Client: The target is a mannosylglycerate hydrolase MGH1-like glycoside hydrolase domain-containing protein from Clostridiaceae.

Target sequence: MYDIKTGYYYDLQINQDKYKLLVNRGKGTEGFIPLWANISTKEQAKAVRDNVMDENKFNTFMPIPTVSKDNPKYDPNRYWRGPVWLDQALFLIEGLRNYGYYEDAKLIAYKLFNNAKGLTGSDPIRENYNPETGEGLHATNFSWSAVAYYLIYTEVL

Starting minibinder: HHHHFSERSRRLIELVKKILEDFDDAFKFIDDEEDAQMAAKWLVLLIMKIARKNKDPEAREEVRELMRNSGNPEIRRILEYLEEFAQ

The predicted pose of the binder on its target:
């Protein structure tokens, strides 16, 4: 759900017939989903894109941390609080392209491939990557990452 | 049923099985209920995205059945939610 005050999308927690907008968790990659689904207005898409391309938010060295760098819970070494998931980045890249942000999408894709250590080499593709160093983290030969890598390479670059 | 899938459709089905296996492994590291729901959402989106590329509706339905039968409560909750909005 879009929050006008922060210019961003947040997940919604459903407890029976009540809904809670999770703004207090801060900005995370879930905010890209409406752009990918092509259901945002042009103004909303621009607001999200501006967060994505901000070097103090999602445009880190290895871009698209699980939560924005300015999120209070951000930790580049903590599972689900920083490490970059290539499949989440794929959805963002497609979302940017849906709204005509082709150069931004290309920049993000380039950074993913250039800054993820071992991604374009002979090393096993990793589960996720440190947003500040590009180091591969957790599982090797991870199927989610392999699918995302292939789709980004073949459809964006 | 079992031998009616093309090679492309069989590759999709096997890929989805691997994605679900890797999800089970990753899910063990998620100790926050909101994060668990989010992770399952991303998984379902990824699977549905790659399944849409397949033109065979029976292969797409097999993929949905794989997700329904995964045994993960968060995946099942998401699929039930999506089915309600599709009706």
């Amino acid at each position: 759900m879009y929050d006008i005050k922060t210019g961003y999308y947040y997940d919604l927690q459903i407890n029976q017939d009540k809904y809670k907008l999770l703004v207090n968790r801060g900005k995370g990659t879930e905010g890209f989903i409406p752009l990918w689904a092509n259901i945002s207005t042009k103004e909303q898409a621009k607001a999200v894109r501006d967060n994505v391309m901000d070097e103090n938010k999602f445009n880190t060295f290895m871009p698209i941390p699980t939560v924005s760098k300015d999120n209070p819970k951000y930790d580049p070494n903590r599972y689900w609080r920083g490490p970059v998931w290539l499949d989440q980045a794929l959805f963002l890249i497609e979302g940017l392209r849906n709204y005509g942000y082709y150069e931004d999408a290309k920049l993000i894709a380039y950074k993913l491939f250039n800054n993820a250590k071992g991604l374009t080499g002979s090393d096993p593709i990793r589960e996720n990557y440190n947003p500040e160093t590009g180091e591969g983290l957790h599982a090797t030969n991870f199927s989610w990452s392999a699918v995302a890598y292939y789709l980004i390479y073949t459809e964006v670059l | 049923h079992h031998h009616h899938f093309s090679e492309r459709s069989r590759r999709l089905i096997e890929l989805v099985k691997k994605i679900l296996e890797d999800f089970d492994d990753a899910f063990k590291f998620i100790d926050d209920e909101e994060d668990a729901q989010m992770a399952a959402k991303w998984l379902v989106l990824l699977i549905m995205k790659i399944a849409r590329k397949n033109k065979d509706p029976e292969a797409r339905e097999e993929v949905r059945e794989l997700m329904r039968n995964s045994g993960n409560p968060e995946i099942r909750r998401i699929l039930e939610y999506l089915e309600e909005f599709a009706q």

Consultant: Every structure and outcome here is a computed prediction, not a laboratory measurement.

Client: Does mutating the binder's isoleucine 50 to leucine tend to improve or spoil binding?

Consultant: Neither, by prediction. Ile50 only grazes the target's Val147 and Leu151. Leucine settles against Val147, but this exchange of similar hydrophobic side chains seems to add little, so isoleucine stays.

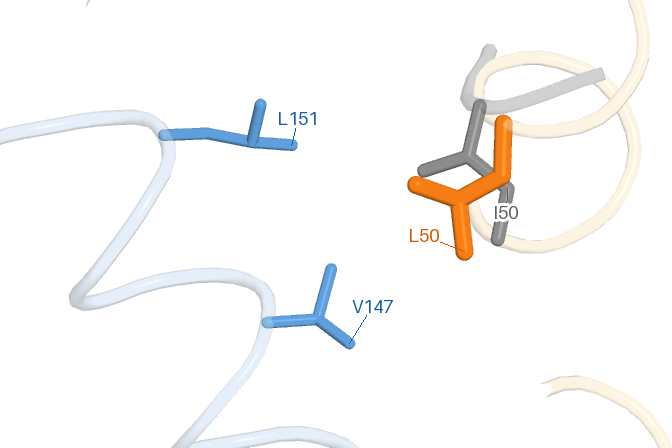
Isoleucine 50 to leucine near target Val147 and Leu151, with the old side chain gray, the new one orange and target residues blue. Only one of the repeated predictions is pictured each time, with dashes for its possible hydrogen bonds; a bond that most other predictions lack is treated as absent in the text.

Client: Do phenylalanine 29 to methionine, leucine 45 to methionine and lysine 53 to histidine together gain affinity?

Consultant: Yes, predicted affinity improves, and this mutant becomes the parent sequence. In helix 1, Met29 rests on the target's Tyr79, which phenylalanine hardly reached. In helix 2, Met45 keeps leucine's contacts with target Ile33, Trp36 and Phe91, while His53 gives up a salt bridge to target Glu155. Flexible methionines may fit these surfaces better, but no single mutation can take the credit.

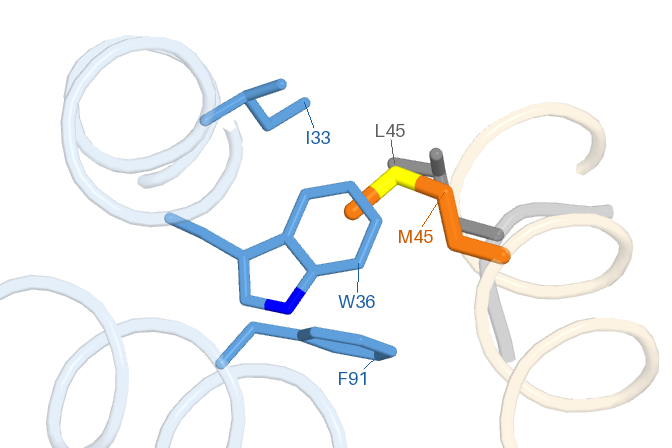
Leucine 45 to methionine beside target Ile33, Trp36 and Phe91.

Client: I'm thinking about alanine 26 to valine. Worth it?

Consultant: Probably, yes: a gain in binding is predicted. Alanine, in helix 1, scarcely reaches the target, whereas valine nestles against its Tyr79, Trp85, Phe142 and Trp144. The binder's Ile30 also picks up target Trp80. Valine likely fills an underused aromatic pocket, and it joins the parent sequence.

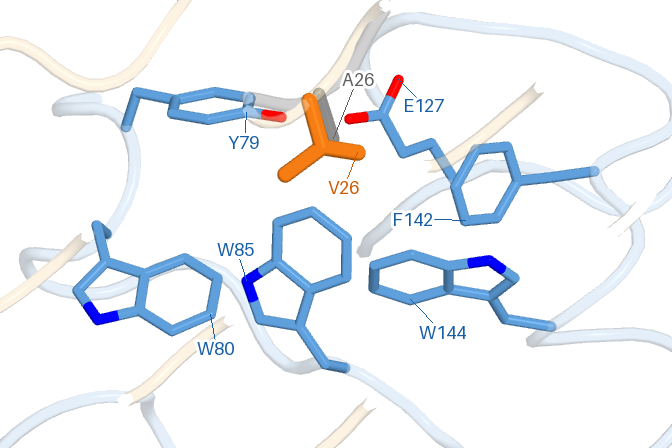
Alanine 26 to valine among target Tyr79, Trp85, Phe142 and Trp144.

Client: Would I regret ordering lysine 18 to serine with leucine 46 to methionine?

Consultant: Probably; predicted binding gets much worse. Ser18 hydrogen-bonds to the target's Ser143, where lysine simply leaned. Met46 keeps target Asp87 but trades Phe91 and Trp144 for Val147 and Ala148. Leaving those aromatic rings may be the cost, though the two mutations aren't separated.

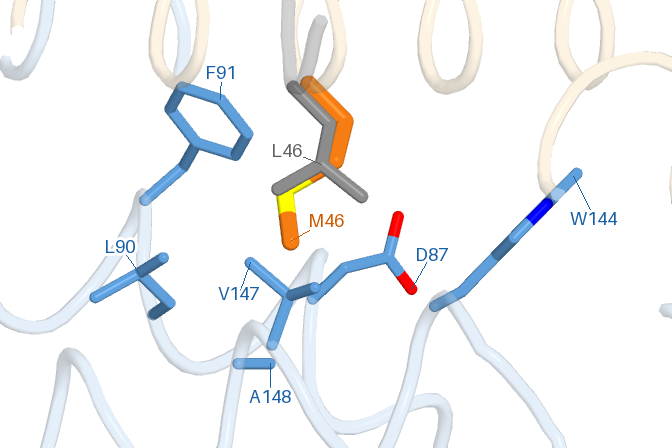
Leucine 46 to methionine near target Asp87, Phe91, Trp144, Val147 and Ala148.

Client: Do lysine 18 to alanine, aspartate 22 to lysine and alanine 39 to tyrosine together help or hurt?

Consultant: They hurt badly in the prediction, which finds no reliable placement for the binder. In the parent sequence, Lys18 touches the target's Ser143, Asp22 hydrogen-bonds to it, and Ala39 lies against target Trp80. Reversing the charge at 22 or crowding Trp80 could be responsible, but there are no trustworthy new contacts to check.

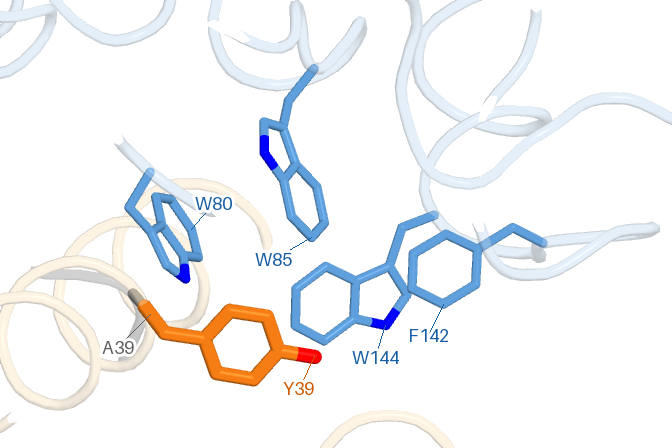
Alanine 39 to tyrosine near target Trp80, Trp85, Phe142 and Trp144.

Client: Is lysine 18 to glutamate with leucine 43 to glycine a gain in affinity?

Consultant: No, predicted affinity falls. Glu18 stays by the target's Ser143, now with a backbone hydrogen bond. Gly43 loses most of leucine's contact with target Trp144, and the binder's Val26 loses that ring too. Poorer cover of Trp144 is a plausible cause, as is glycine loosening helix 2, though Glu18 may contribute.

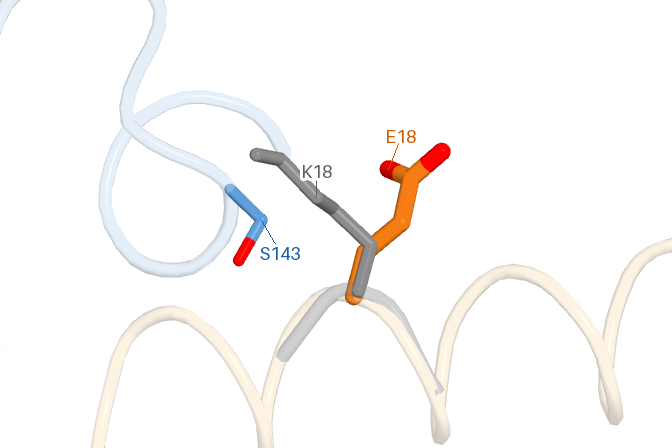
Lysine 18 to glutamate beside target Ser143.

Client: How about phenylalanine 23 to glutamate, aspartate 35 to threonine and lysine 49 to tyrosine? Worth it?

Consultant: Probably not; binding is predicted to fall. Glu23 largely lets go of the target's Trp144. Thr35 keeps target Trp80 but loses the salt bridges to Arg25 and Arg81. Tyr49 retains lysine's packing and adds target Trp36, but its links to Glu94 and Glu155 become hydrogen bonds instead of salt bridges. Any of these could matter.

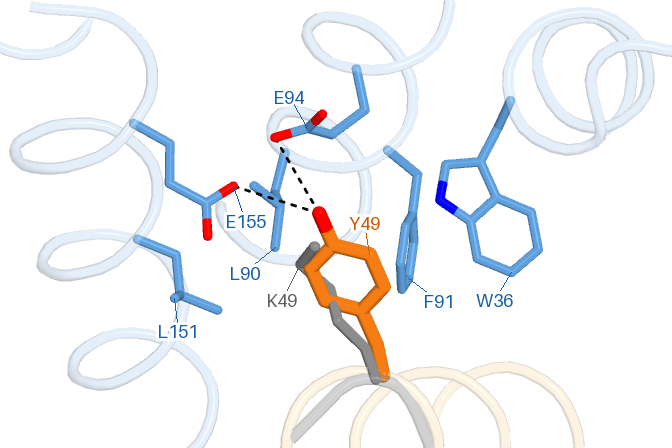
Lysine 49 to tyrosine near target Trp36, Phe91, Glu94 and Glu155.

Client: Is methionine 29 to leucine something I'd regret?

Consultant: Probably; the modelled binding is far worse. Leucine still lies on the target's Tyr79. Elsewhere, binder Ile30 loses that ring, and target Arg25 pairs with binder Glu34 while losing Asp35. Leucine's branching may fit less comfortably, but the contacts don't explain so large a drop.

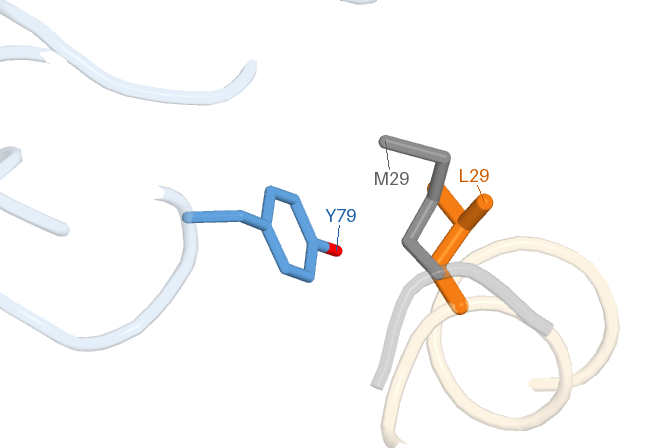
Methionine 29 to leucine beside target Tyr79.

Client: Does aspartate 35 to arginine tend to improve or spoil binding?

Consultant: It is predicted to do neither, so aspartate stays. Arginine forfeits the salt bridges to the target's Arg25 and Arg81 but still lies against Trp80, to which binder Met29 gains a backbone hydrogen bond. Those salt bridges appear dispensable, perhaps because water competes for such charges or new contacts compensate.

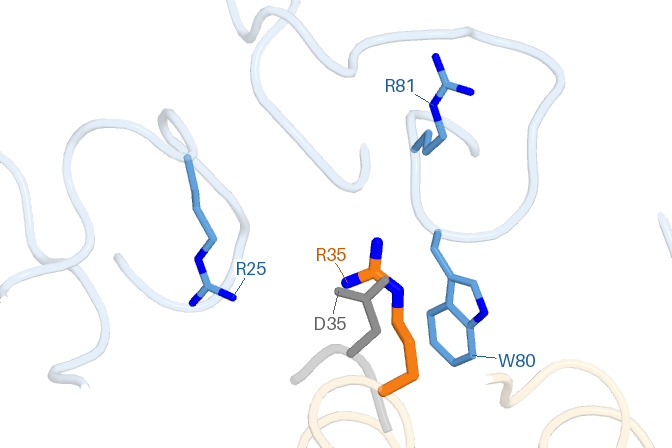
Aspartate 35 to arginine near target Arg25, Trp80 and Arg81.

Client: Is aspartate 22 to glutamate a gain-of-affinity mutation?

Consultant: No, computed affinity is about the same, and the parent sequence stands. Glutamate preserves the contact with the target's Phe142 and the hydrogen bonds to Ser143, including its backbone, and also reaches Trp144. Either length of acidic side chain seems to serve this loop.

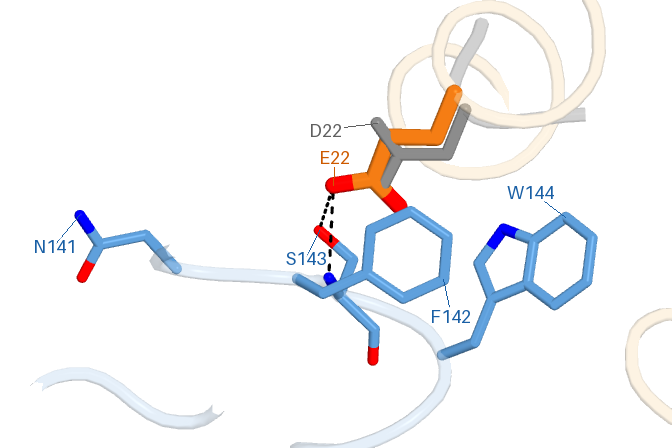
Aspartate 22 to glutamate beside target Phe142, Ser143 and Trp144.

Client: I'm considering valine 26 to aspartate. Worth it?

Consultant: Probably not; a steep fall in binding is predicted. Of valine's aromatic partners on the target, aspartate keeps only Phe142, and it comes close to the negative Glu127. Placing a charge in a hydrophobic pocket, next to a like charge, is probably costly on both counts.

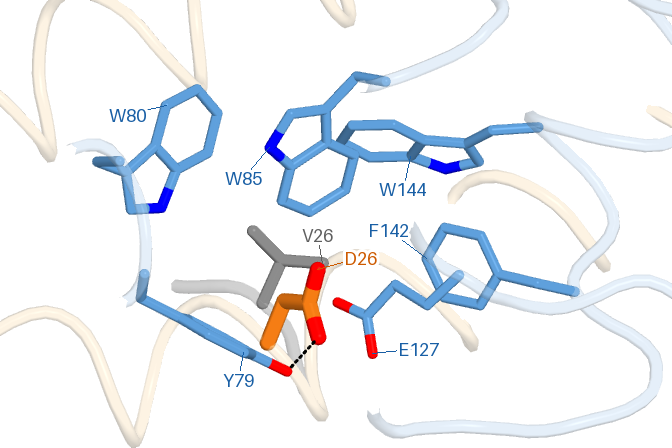
Valine 26 to aspartate near target Tyr79, Trp85, Glu127 and Phe142.

Client: Would I regret isoleucine 19 to histidine, methionine 45 to isoleucine and lysine 49 to tyrosine together?

Consultant: Probably; expected binding drops sharply. His19 keeps the packing and backbone hydrogen bond with the target's Trp144 and adds Ser143. Ile45 touches the same residues as methionine. Tyr49 gains target Trp36 and hydrogen-bonds to Glu94, but loses Leu90 and the salt bridges to Glu94 and Glu155. Both Tyr49 mutants fare poorly, which casts suspicion on it without isolating it.

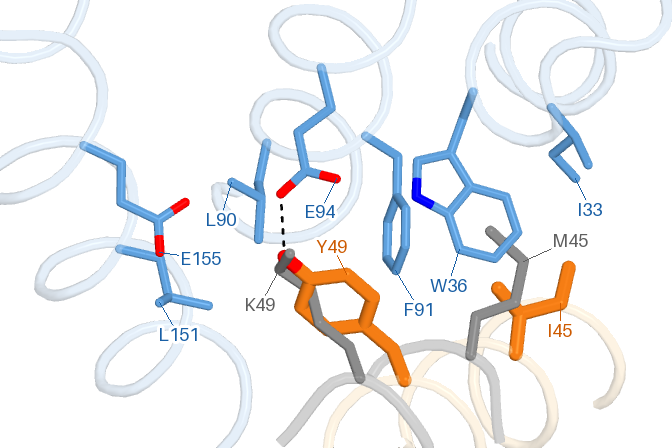
Lysine 49 to tyrosine and methionine 45 to isoleucine near target Ile33, Trp36, Phe91 and Glu94.

Client: Does valine 26 to tyrosine with leucine 43 to methionine improve or spoil binding?

Consultant: It is predicted to spoil it severely. Met43 stays on the target's Trp144, as leucine did. Tyr26 keeps target Tyr79 and Trp85 and hydrogen-bonds to Trp80, but leaves Phe142 and Trp144, while binder Ile30 comes off Tyr79 and Trp80. Tyrosine may be too bulky for the pocket, although Met43 could share the blame.

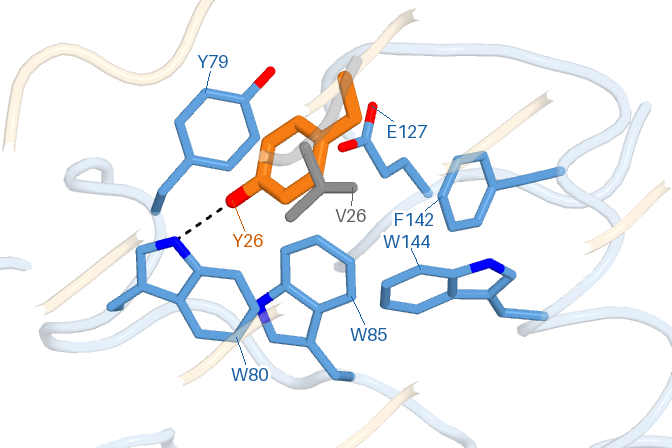
Valine 26 to tyrosine among target Tyr79, Trp80, Trp85, Phe142 and Trp144.

Client: Do isoleucine 19 to valine, aspartate 22 to leucine and leucine 46 to tyrosine together raise affinity?

Consultant: No, predicted affinity is far lower, and the model cannot position the binder with confidence. Valine shortens a side chain that sat on the target's Trp144. Leucine cannot make Asp22's side-chain hydrogen bonds to target Ser143, and tyrosine may overfill the space by target Phe91 and Trp144. Which matters most is unresolved.

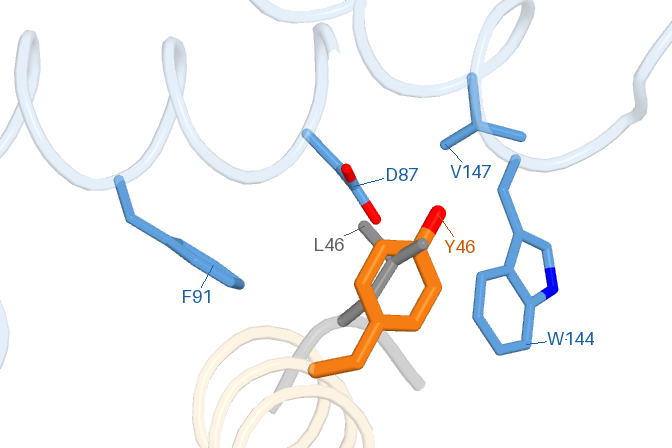
Leucine 46 to tyrosine near target Asp87, Phe91, Trp144 and Val147.

Client: Is aspartate 22 to asparagine with aspartate 35 to serine worth a try?

Consultant: Probably not; binding is predicted to fall a long way. Asn22 keeps the target's Phe142 and the hydrogen bonds to Ser143. Ser35 keeps target Trp80 but loses Arg25 and Arg81. Since arginine at 35 sheds those salt bridges harmlessly, the missing charge at 22 may matter more, perhaps through weaker hydrogen bonds. The contacts alone don't settle it.

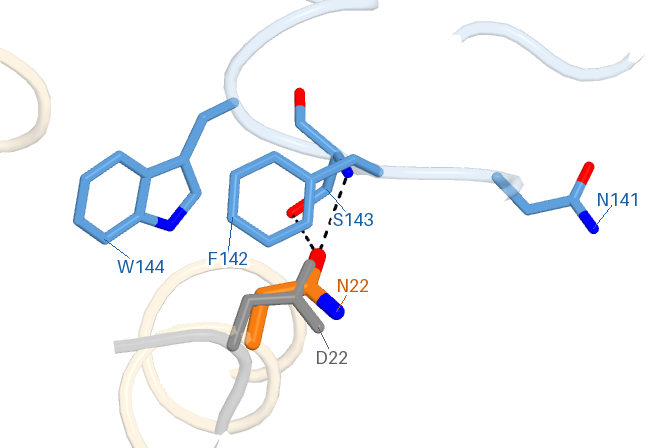
Aspartate 22 to asparagine beside target Phe142, Ser143 and Trp144.

Client: Is lysine 49 to alanine something I'd regret ordering?

Consultant: Probably; computed binding is much worse. Lysine lays its hydrocarbon stem along the target's Leu90, Phe91 and Leu151, and its charged tip pairs with Glu94 and Glu155. Alanine merely brushes target Trp36 and Phe91. Losing packing and charge pairing at once likely explains the drop.

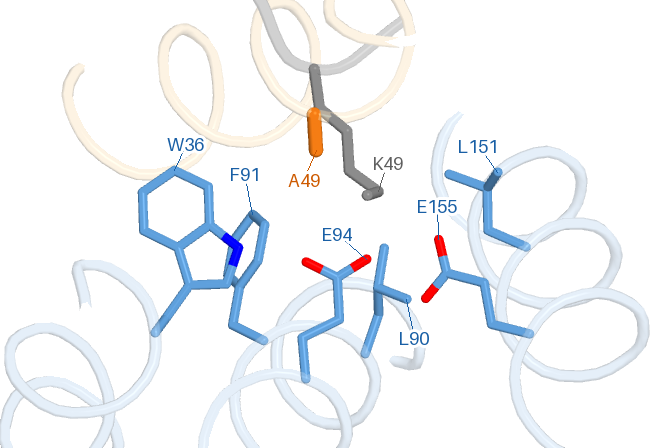
Lysine 49 to alanine near target Leu90, Phe91, Glu94, Leu151 and Glu155.

Client: Does isoleucine 19 to methionine with phenylalanine 23 to glycine help or hurt?

Consultant: It helps, by prediction, and both mutations enter the parent sequence. Met19 keeps the packing and backbone hydrogen bond with the target's Trp144 and extends to Val147, which binder Leu46 now touches too. Gly23 gives up most of phenylalanine's contact with Trp144. Removing that ring may make room for methionine, but their separate effects are unknown.

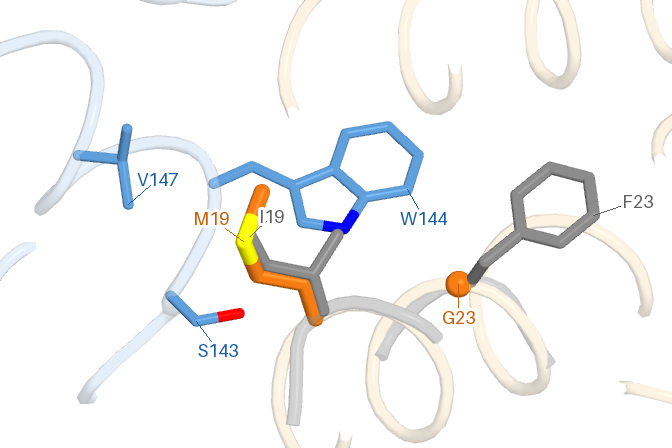
Isoleucine 19 to methionine and phenylalanine 23 to glycine near target Ser143, Trp144 and Val147.

Client: Is glutamate 34 to histidine with alanine 86 to leucine a gain in affinity?

Consultant: No, predicted affinity is essentially unchanged, so neither is kept. Glu34 touches the target's Leu22 and Arg25 but sits near the like-charged Asp11. Histidine hydrogen-bonds to Asp11 and keeps Arg25 while losing Leu22, apparently an even trade. Position 86, in helix 4, has no lasting target contact either way.

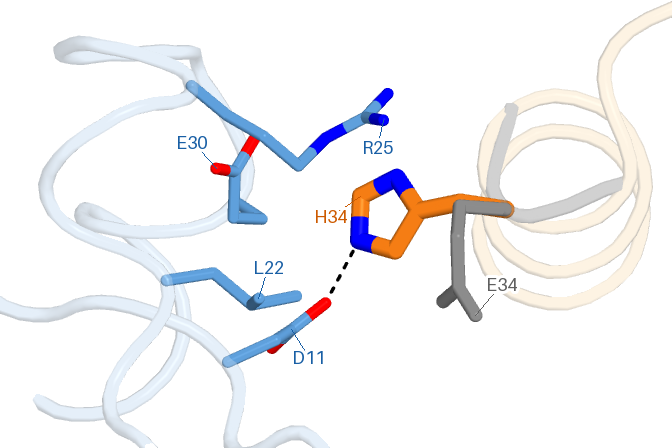
Glutamate 34 to histidine near target Asp11, Leu22 and Arg25.

Client: Which design comes out best overall?

Consultant: The one carrying Met19, Gly23, Val26, Met29, Met45 and His53. It is predicted to bind far better than the start, with a confidently modelled interface.

Its sequence: HHHHFSERSRRLIELVKKMLEDGDDVFKMIDDEEDAQMAAKWLVMLIMKIARHNKDPEAREEVRELMRNSGNPEIRRILEYLEEFAQ

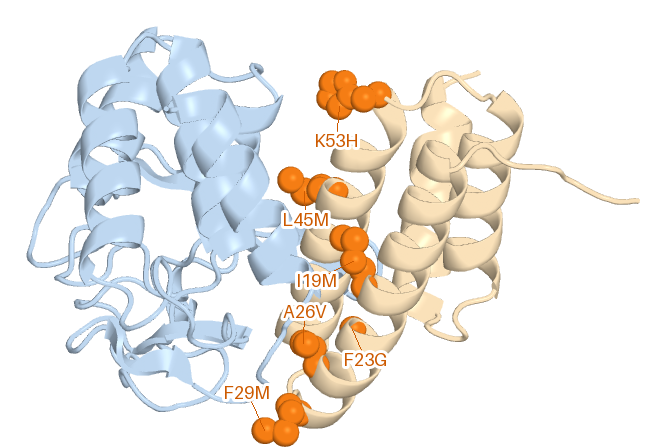
The whole final complex, with the target pale blue, the binder pale orange and side chains that differ from the start as orange spheres.

Client: So what does this target want from a binder?

Consultant: The predictions favor well-fitted hydrophobic side chains from helices 1 and 2 over its aromatic surface. Binder position 26 suits a small nonpolar residue, valine, and position 29 prefers methionine to leucine against target Tyr79. Binder Met19, Leu43 and Leu46 cover target Trp144, while Ala39, Trp42 and Met45 cover the stretch from target Trp80 to Phe91. Trp42 is never varied, so its importance is inferred from contacts alone.

Among polar residues, they favor an acid at binder position 22 for target Ser143, and lysine at 49 to span a hydrophobic patch and reach target Glu94 and Glu155. Binder positions 34, 35 and 50 tolerate some change.

They argue against aspartate at 26, leucine at 29 and alanine at 49. With less certainty, since these come in combinations, they also disfavor tyrosine at 26, 39, 46 or 49, glycine at 43, methionine at 46 and removing the negative charge at 22.